User: The target is NAD(P)H-dependent oxidoreductase subunit E from Acidobacteriota.

Target sequence: MGHRAARRGHAPVLGRHGLRRPDRRRVRLRLEEGRTRTRHQDCASRGGQSPVSQSPPAGFQLPAEVIEKVASLRSRYPSEEALLLPALHLAQKAAGGWLSHDVIAAVADLLGLPASKVAGVVSFYDMFHEQPVGRHRVRLCTNLSCQLRGADELAALLRRELGVDAGEVTPDGRCSWVEFECLGSCDTAPMAMIDEDYHENLTPDRLLQTVRRLD

Starting minibinder sequence: GSMTRKERIEDAMFEFQAKQYEMYERFMKEIAKNDLSYPEARRKLKAAFNREYREFKRELKSQ

The two are predicted to dock like this:
Amino acid sequence: MGHRAARRGHAPVLGRHGLRRPDRRRVRLRLEEGRTRTRHQDCASRGGQSPVSQSPPAGFQLPAEVIEKVASLRSRYPSEEALLLPALHLAQKAAGGWLSHDVIAAVADLLGLPASKVAGVVSFYDMFHEQPVGRHRVRLCTNLSCQLRGADELAALLRRELGVDAGEVTPDGRCSWVEFECLGSCDTAPMAMIDEDYHENLTPDRLLQTVRRLD
Amino acid sequence: GSMTRKERIEDAMFEFQAKQYEMYERFMKEIAKNDLSYPEARRKLKAAFNREYREFKRELKSQ
């Protein structure tokens, strides 16, 4: 009996390998206690209308340089929706590498788009982070092709080498790691993305060397 | 003015992202129209995005 596979309407979610639970035989995965997703309904159901928590926290406003960069891009694109991914990229960089609910709301306000639409896009793309990340991010692929080629050993190695579980940041802020599905072919497996770079056909030794050089 | 290599790469990334949003919108409309299983359809769209992003990054490195 699933937890959440049949949820309609507010399908967030995500990702994961699945979460556990598949947490899903009757309500939520992928997710959330330290993972991903789902329920962007929280934003929608809680703040679905204007006022409930609409007093923005005093903590986050988009920096002027982000606002000005987005404005300079407007003449090049036919709609505010076309700016959404560029604006999210800029906001994520300015916000320390991840998109909290407050940052998502600020981008939605900047573009005049519903916050639920912005949150849906954020949850879809792997380049956007909804939880704090380290200065360097390792995304280890654990789909079937990579598992058949030893991805579980690489995950155990990351856990041992970094001293944190998937979804966590090292105490010094240097690294974080997560599992993801690269959905690539078996000739690239096992692979990880480290920051913006693809690392394919990984071995434990190559992964260790690379991770230890990240400062 | 003229752009540095870093600025050209950033602009190319913004253009790639804008085009990917059009694909996302079209795909979400087809999911709704055809009553597709959202989790499976989302996984397929993410796979398509990841393949295009990998190729895009290869092209950037070849410049």

Expert: Every structure and binding outcome here is computed by a model, not measured.

User: In the first trial, does D11R + Y53I in the binder damage the interface?

Expert: Yes, predicted binding suffers. Binder Asp11 forms a salt bridge with target Arg76, whereas arginine puts two positive charges together. Binder Tyr53 lies against target Met193 and Tyr198, but isoleucine only grazes Met127, and the binder shifts. Either mutation could be responsible. The starting sequence remains the working design.

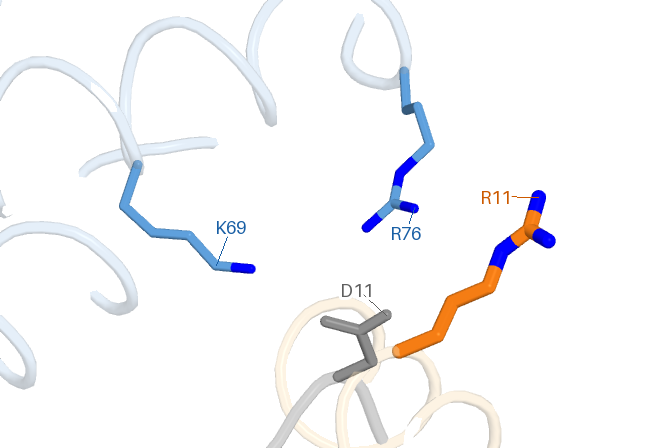
D11R near target Lys69 and Arg76, with the old side chain gray, the new one orange and target residues blue. These views use one predicted model apiece and draw its polar contacts as dashes; only those that persist from model to model count as bonds in the text.

User: Estimate whether Y24F + R54W improves, impairs or maintains binding.

Expert: It is predicted to maintain it. Binder Tyr24 touches target Val121, Phe124 and Tyr125; phenylalanine keeps only Phe124. Tryptophan gives up binder Arg54's salt bridge to target Glu200 but meets Asp126, Met127, Met193 and Glu196. Gains and losses may cancel in the shifted pose, and neither mutation is kept.

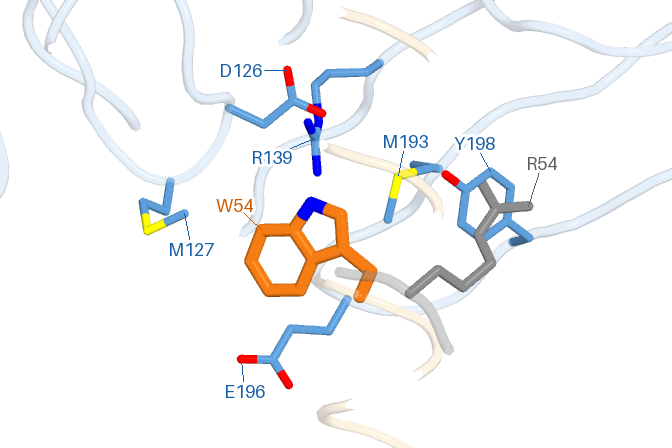
R54W among target Asp126, Met127, Met193 and Glu196, with the old binder overlaid on the new pose.

User: Would A18P + N50L compromise the binder's hold?

Expert: Yes, the predicted loss is large, and the model cannot place the binder reliably. Binder Ala18 sits mid-helix against target Tyr77, where proline could disrupt backbone hydrogen bonding. Binder Asn50 only brushes the target around Cys182, and leucine's contribution is unclear. Both are dropped.

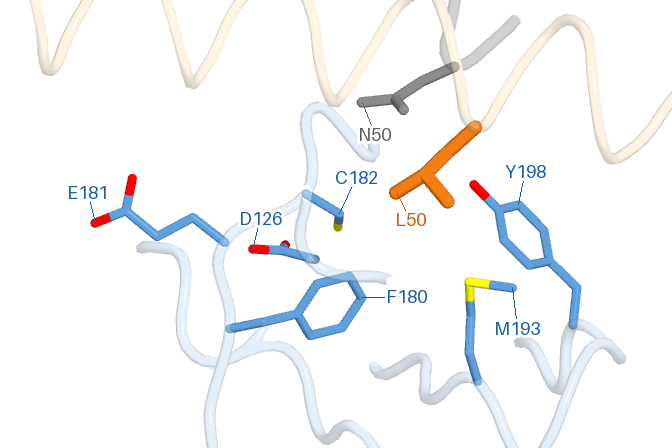
N50L near target Asp126, Glu181, Cys182 and Tyr198.

User: Which binds more tightly, the R43H + A47V variant or the working design?

Expert: The variant, by prediction, so it becomes the working design. Both positions, on the binder's second helix, contact target Leu183 before and after. Valine may cover that leucine better than alanine, but the contacts do not clearly explain the gain or separate the mutations.

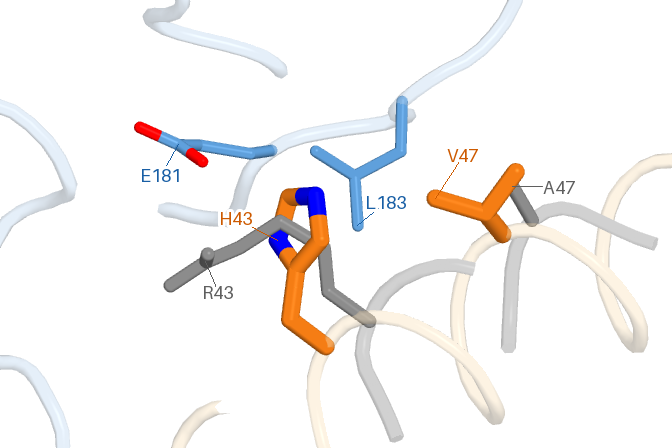
R43H + A47V beside target Glu181 and Leu183.

User: What's the likely effect of Y21F + R42K?

Expert: A predicted loss in binding, so neither stays. Phenylalanine preserves binder Tyr21's packing against target Glu81, Leu84 and Leu85, but lacks the hydroxyl that bonds to Lys117. Binder Arg42 hydrogen-bonds to target Ser123's backbone, pairs with Asp126 and rests on Phe124; lysine keeps only the last contact. The pose moves, and either set of lost polar bonds could matter.

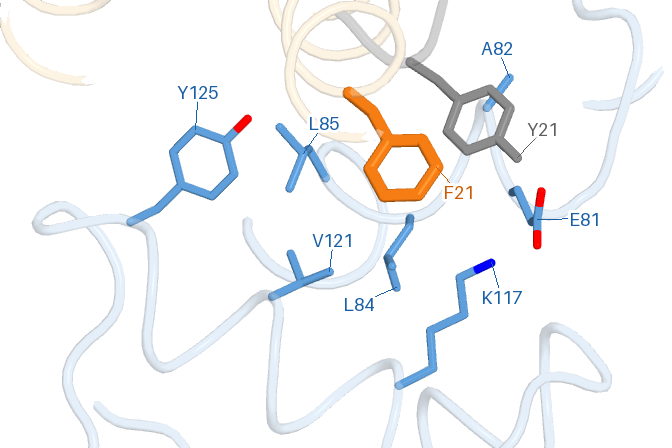
Y21F among target Glu81, Leu84, Leu85 and Lys117.

User: Can you tell me whether R42F + N50F harms the interface?

Expert: Yes, binding is expected to weaken. Phe42 still touches target Phe124 but cannot make arginine's polar bonds. In the working design, binder Asn50 hydrogen-bonds to target Tyr198 and the Cys182 backbone; phenylalanine merely leans on them. The binder shifts, and packing seems a poor substitute for these bonds. The pair is discarded.

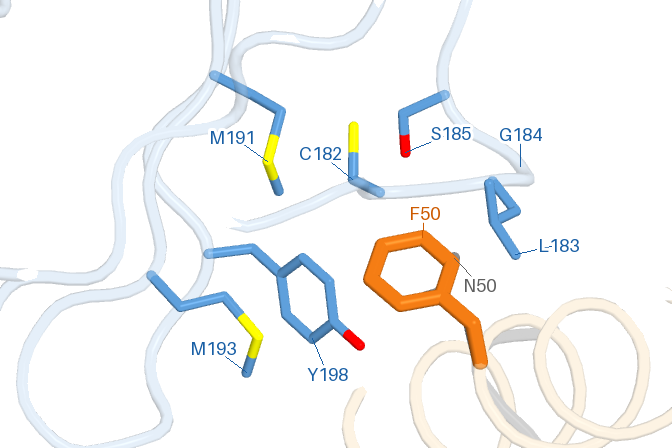
N50F near target Cys182 and Tyr198, with the old binder overlaid on the new pose.

User: Does S37E + R42Q improve, impair or maintain binding?

Expert: It is expected to impair it, leaving the working design unchanged. Binder position 37, in a loop, makes no lasting target contact with either residue. Gln42 retains target Phe124 but loses the Ser123 and Asp126 bonds, and binder Tyr38 leaves Phe124 as the pose moves. That points toward position 42, although an indirect loop effect remains possible.

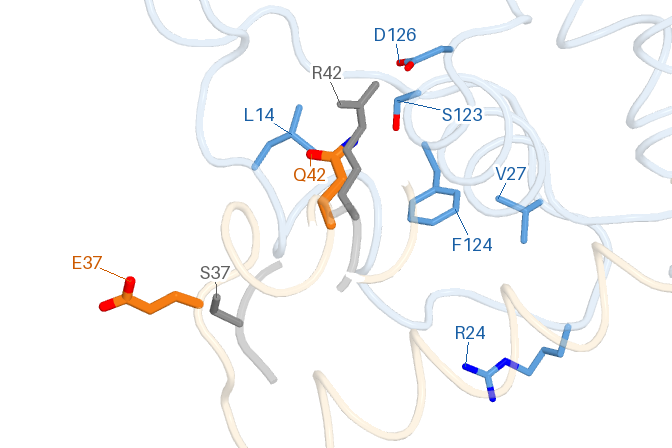
S37E + R42Q, with target Ser123, Phe124 and Asp126.

User: Would F14Q + Q17I loosen the binder's grip?

Expert: Yes, severely in the model, which finds no dependable bound arrangement. On the binder's first helix, Phe14 covers target Lys69, Leu73, Pro86 and Leu90, a largely greasy patch that probably suits glutamine poorly. Binder Gln17 lies against target Leu85, Pro86 and His89, and replacing it may add to the damage. Neither is carried forward.

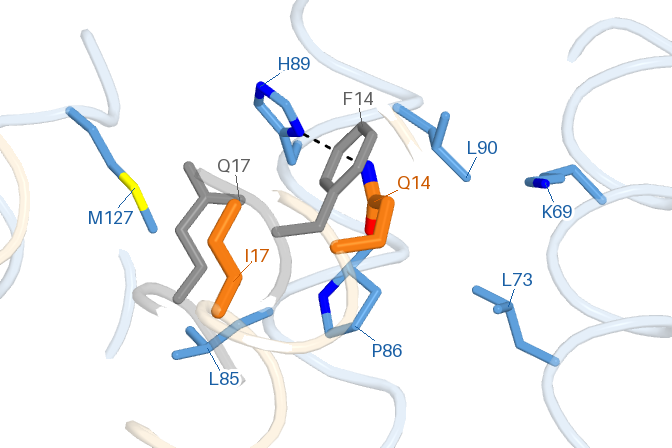
F14Q + Q17I near target Leu73, Leu85, Pro86, His89 and Leu90.

User: Compare E40I + Y53W with the working design: which binds more tightly?

Expert: The working design, by a wide predicted margin, so it stays. Binder position 40 has no stable target contact either way. Binder Tyr53 packs against target Met193 and Tyr198 and hydrogen-bonds to Glu196's backbone, while tryptophan only skims Glu196. With the earlier isoleucine, this suggests the site needs tyrosine's particular shape.

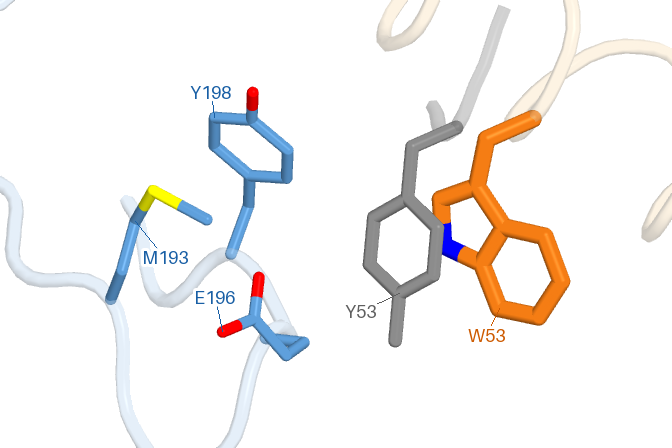
Y53W near target Met193, Glu196 and Tyr198.

User: What should I expect from Y24Q + R42K?

Expert: A large predicted loss, so both are set aside. Gln24 hydrogen-bonds to target Tyr125 but abandons Val121 and Phe124, and Lys42 again lacks arginine's polar bonds. R42K accompanied a smaller loss earlier, and phenylalanine at 24 was tolerated alongside R54W, so an aromatic ring at binder position 24 probably matters.

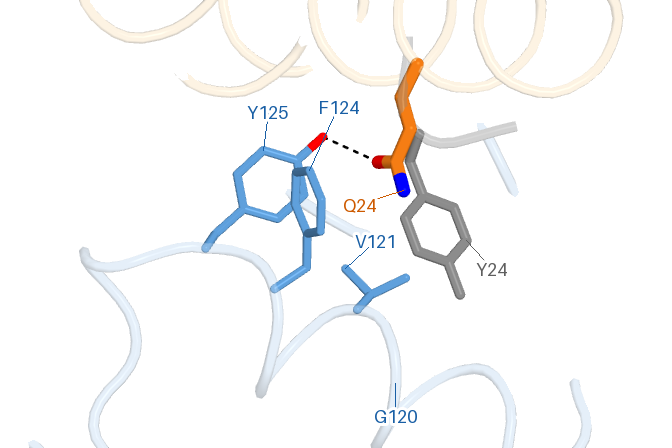
Y24Q beside target Val121, Phe124 and Tyr125.

User: Does Q17F + P39A damage the interface?

Expert: Yes, modelled binding falls, and neither is kept. Phe17 retains glutamine's contacts with target Leu85, Pro86 and His89 and adds Met127. Binder Pro39 only grazes target Val13, and alanine loses that touch. Binder Glu25 also ends up near target Glu81, a possible repulsion, but the contacts give no firm explanation.

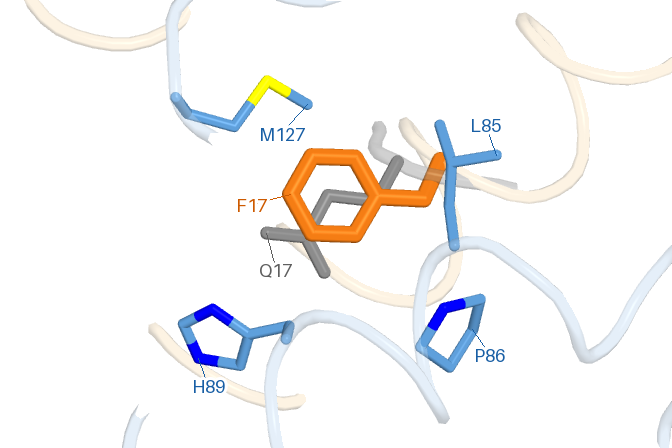
Q17F among target Leu85, Pro86, His89 and Met127.

User: Estimate whether L45Y + V47R helps, hurts or preserves binding.

Expert: It is predicted to help, and this becomes the working design. The mutated residues themselves touch less: binder Leu45 packs against target Phe124 and Tyr125, while tyrosine just brushes Phe124, and Arg47 has less contact with target Leu183 than valine. The benefit may be indirect. Binder Phe27 and Lys46 take over from Tyr38 and Arg42 against target Phe124, and Lys46 hydrogen-bonds to its backbone.

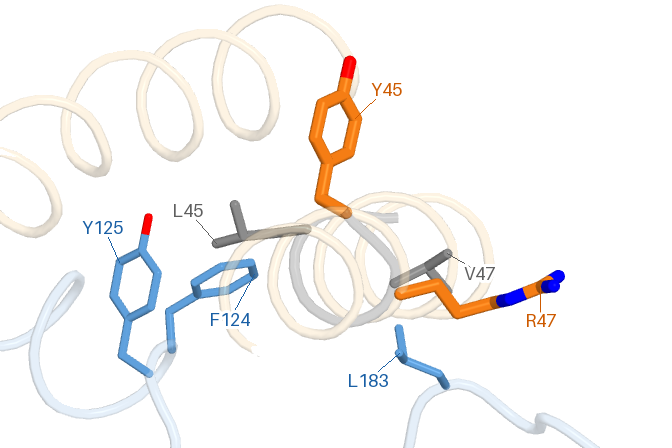
L45Y + V47R near target Phe124, Tyr125 and Leu183.

User: Would Q17F + H43R compromise the hold on the target?

Expert: Yes, the modelled hold weakens, so the pair is dropped. Binder Gln17 now hydrogen-bonds to target His89, which phenylalanine cannot do, though it again reaches Met127. Arg43 contacts target Leu183, which histidine no longer holds steadily, while binder Lys57 loses its salt bridge to target Asp197. A second decline with Q17F casts suspicion on that mutation.

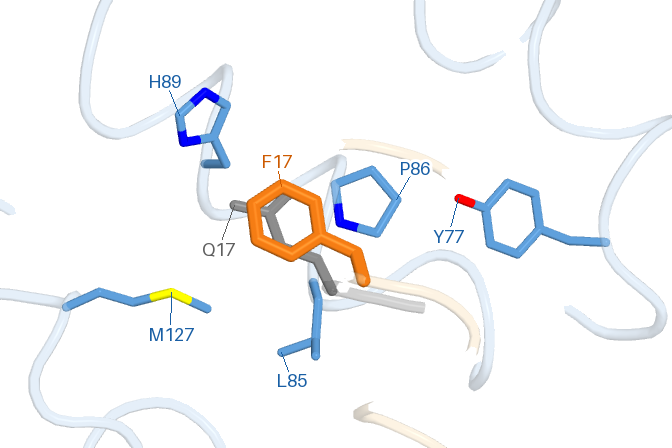
Q17F beside target Leu85, Pro86, His89 and Met127.

User: Which binds more tightly, F14L + I31A or the working design?

Expert: The variant is predicted to, and it becomes the working design. Leu14 keeps target Lys69, Pro86 and Leu90, exchanging Leu73 for His89. Binder position 31 has no steady contact before or after. Binder Glu10 gains a salt bridge to target Lys93, and binder Asp11 switches from target Arg76 to Lys69. The smaller hydrophobic residue may let the helix settle better, though I31A could contribute.

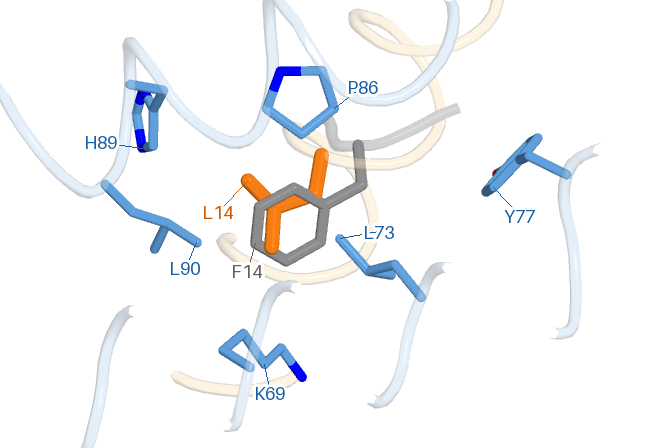
F14L among target Lys69, Leu73, Pro86, His89 and Leu90.

User: What's the likely effect of E10F + Q17L?

Expert: Binding is predicted to weaken, so the working design stands. Phe10 trades the salt bridge with target Lys93 for packing on Leu90. Leu17 reaches target Met127 but forfeits the His89 hydrogen bond. The pose shifts, and binder Asn50 and Tyr53 lose target Cys182 and Tyr198, respectively. Again, added hydrophobic contact does not appear to repay lost polar bonds.

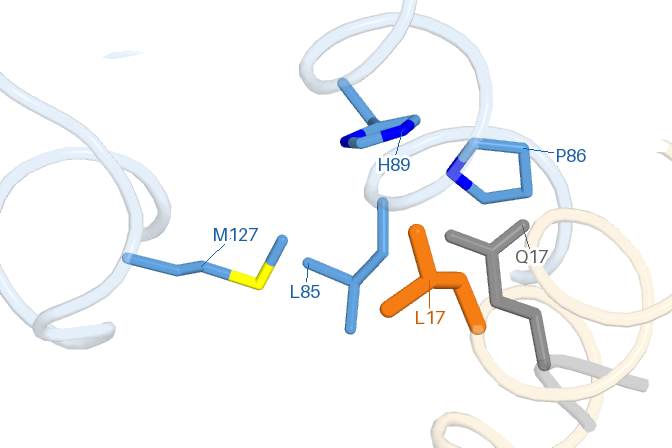
Q17L near target Leu85, Pro86, His89 and Met127, with the old binder overlaid on the new pose.

User: Which design is best overall, and what does this target want?

Expert: The best carries F14L + I31A + R43H + L45Y + A47R. It is predicted to bind far better than the start, with a confidently modelled interface.

Final sequence: GSMTRKERIEDAMLEFQAKQYEMYERFMKEAAKNDLSYPEARHKYKRAFNREYREFKRELKSQ

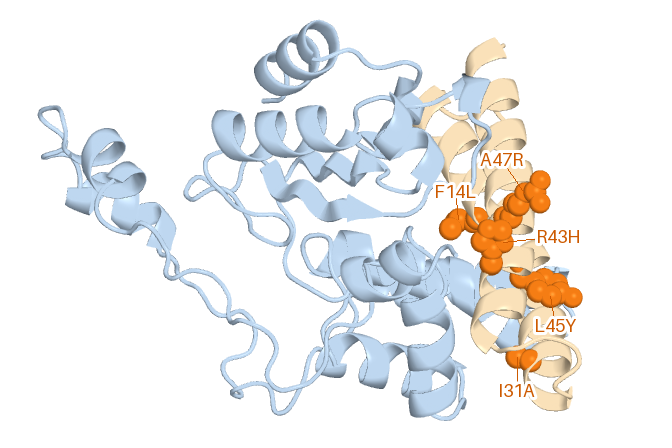
The final complex, with the target pale blue, the binder pale orange and side chains differing from the start as orange spheres.

Mutations came in pairs, so individual preferences are inferences. On the binder's first helix, the predictions favor acidic residues at 10 and 11 facing target Lys93 and Lys69, leucine at 14 against Pro86 and Leu90, glutamine at 17 bonding to His89, and aromatic rings at 24 and 27 around Phe124. They also favor keeping binder Ala18 and Tyr21.

On the second helix, they favor Arg42, Lys46 and Asn50 bonding to the target backbone at Ser123, Phe124 and Cys182, respectively, and Tyr53 against target Met193 and Tyr198. Binder positions 43 and 47, beside target Leu183, accept varied side chains.

They disfavor proline within the first helix, positive charge at binder position 11, glutamine at 14 or 24, hydrophobic replacements at 17 or 50, and the substitutions tried for Arg42 and Tyr53.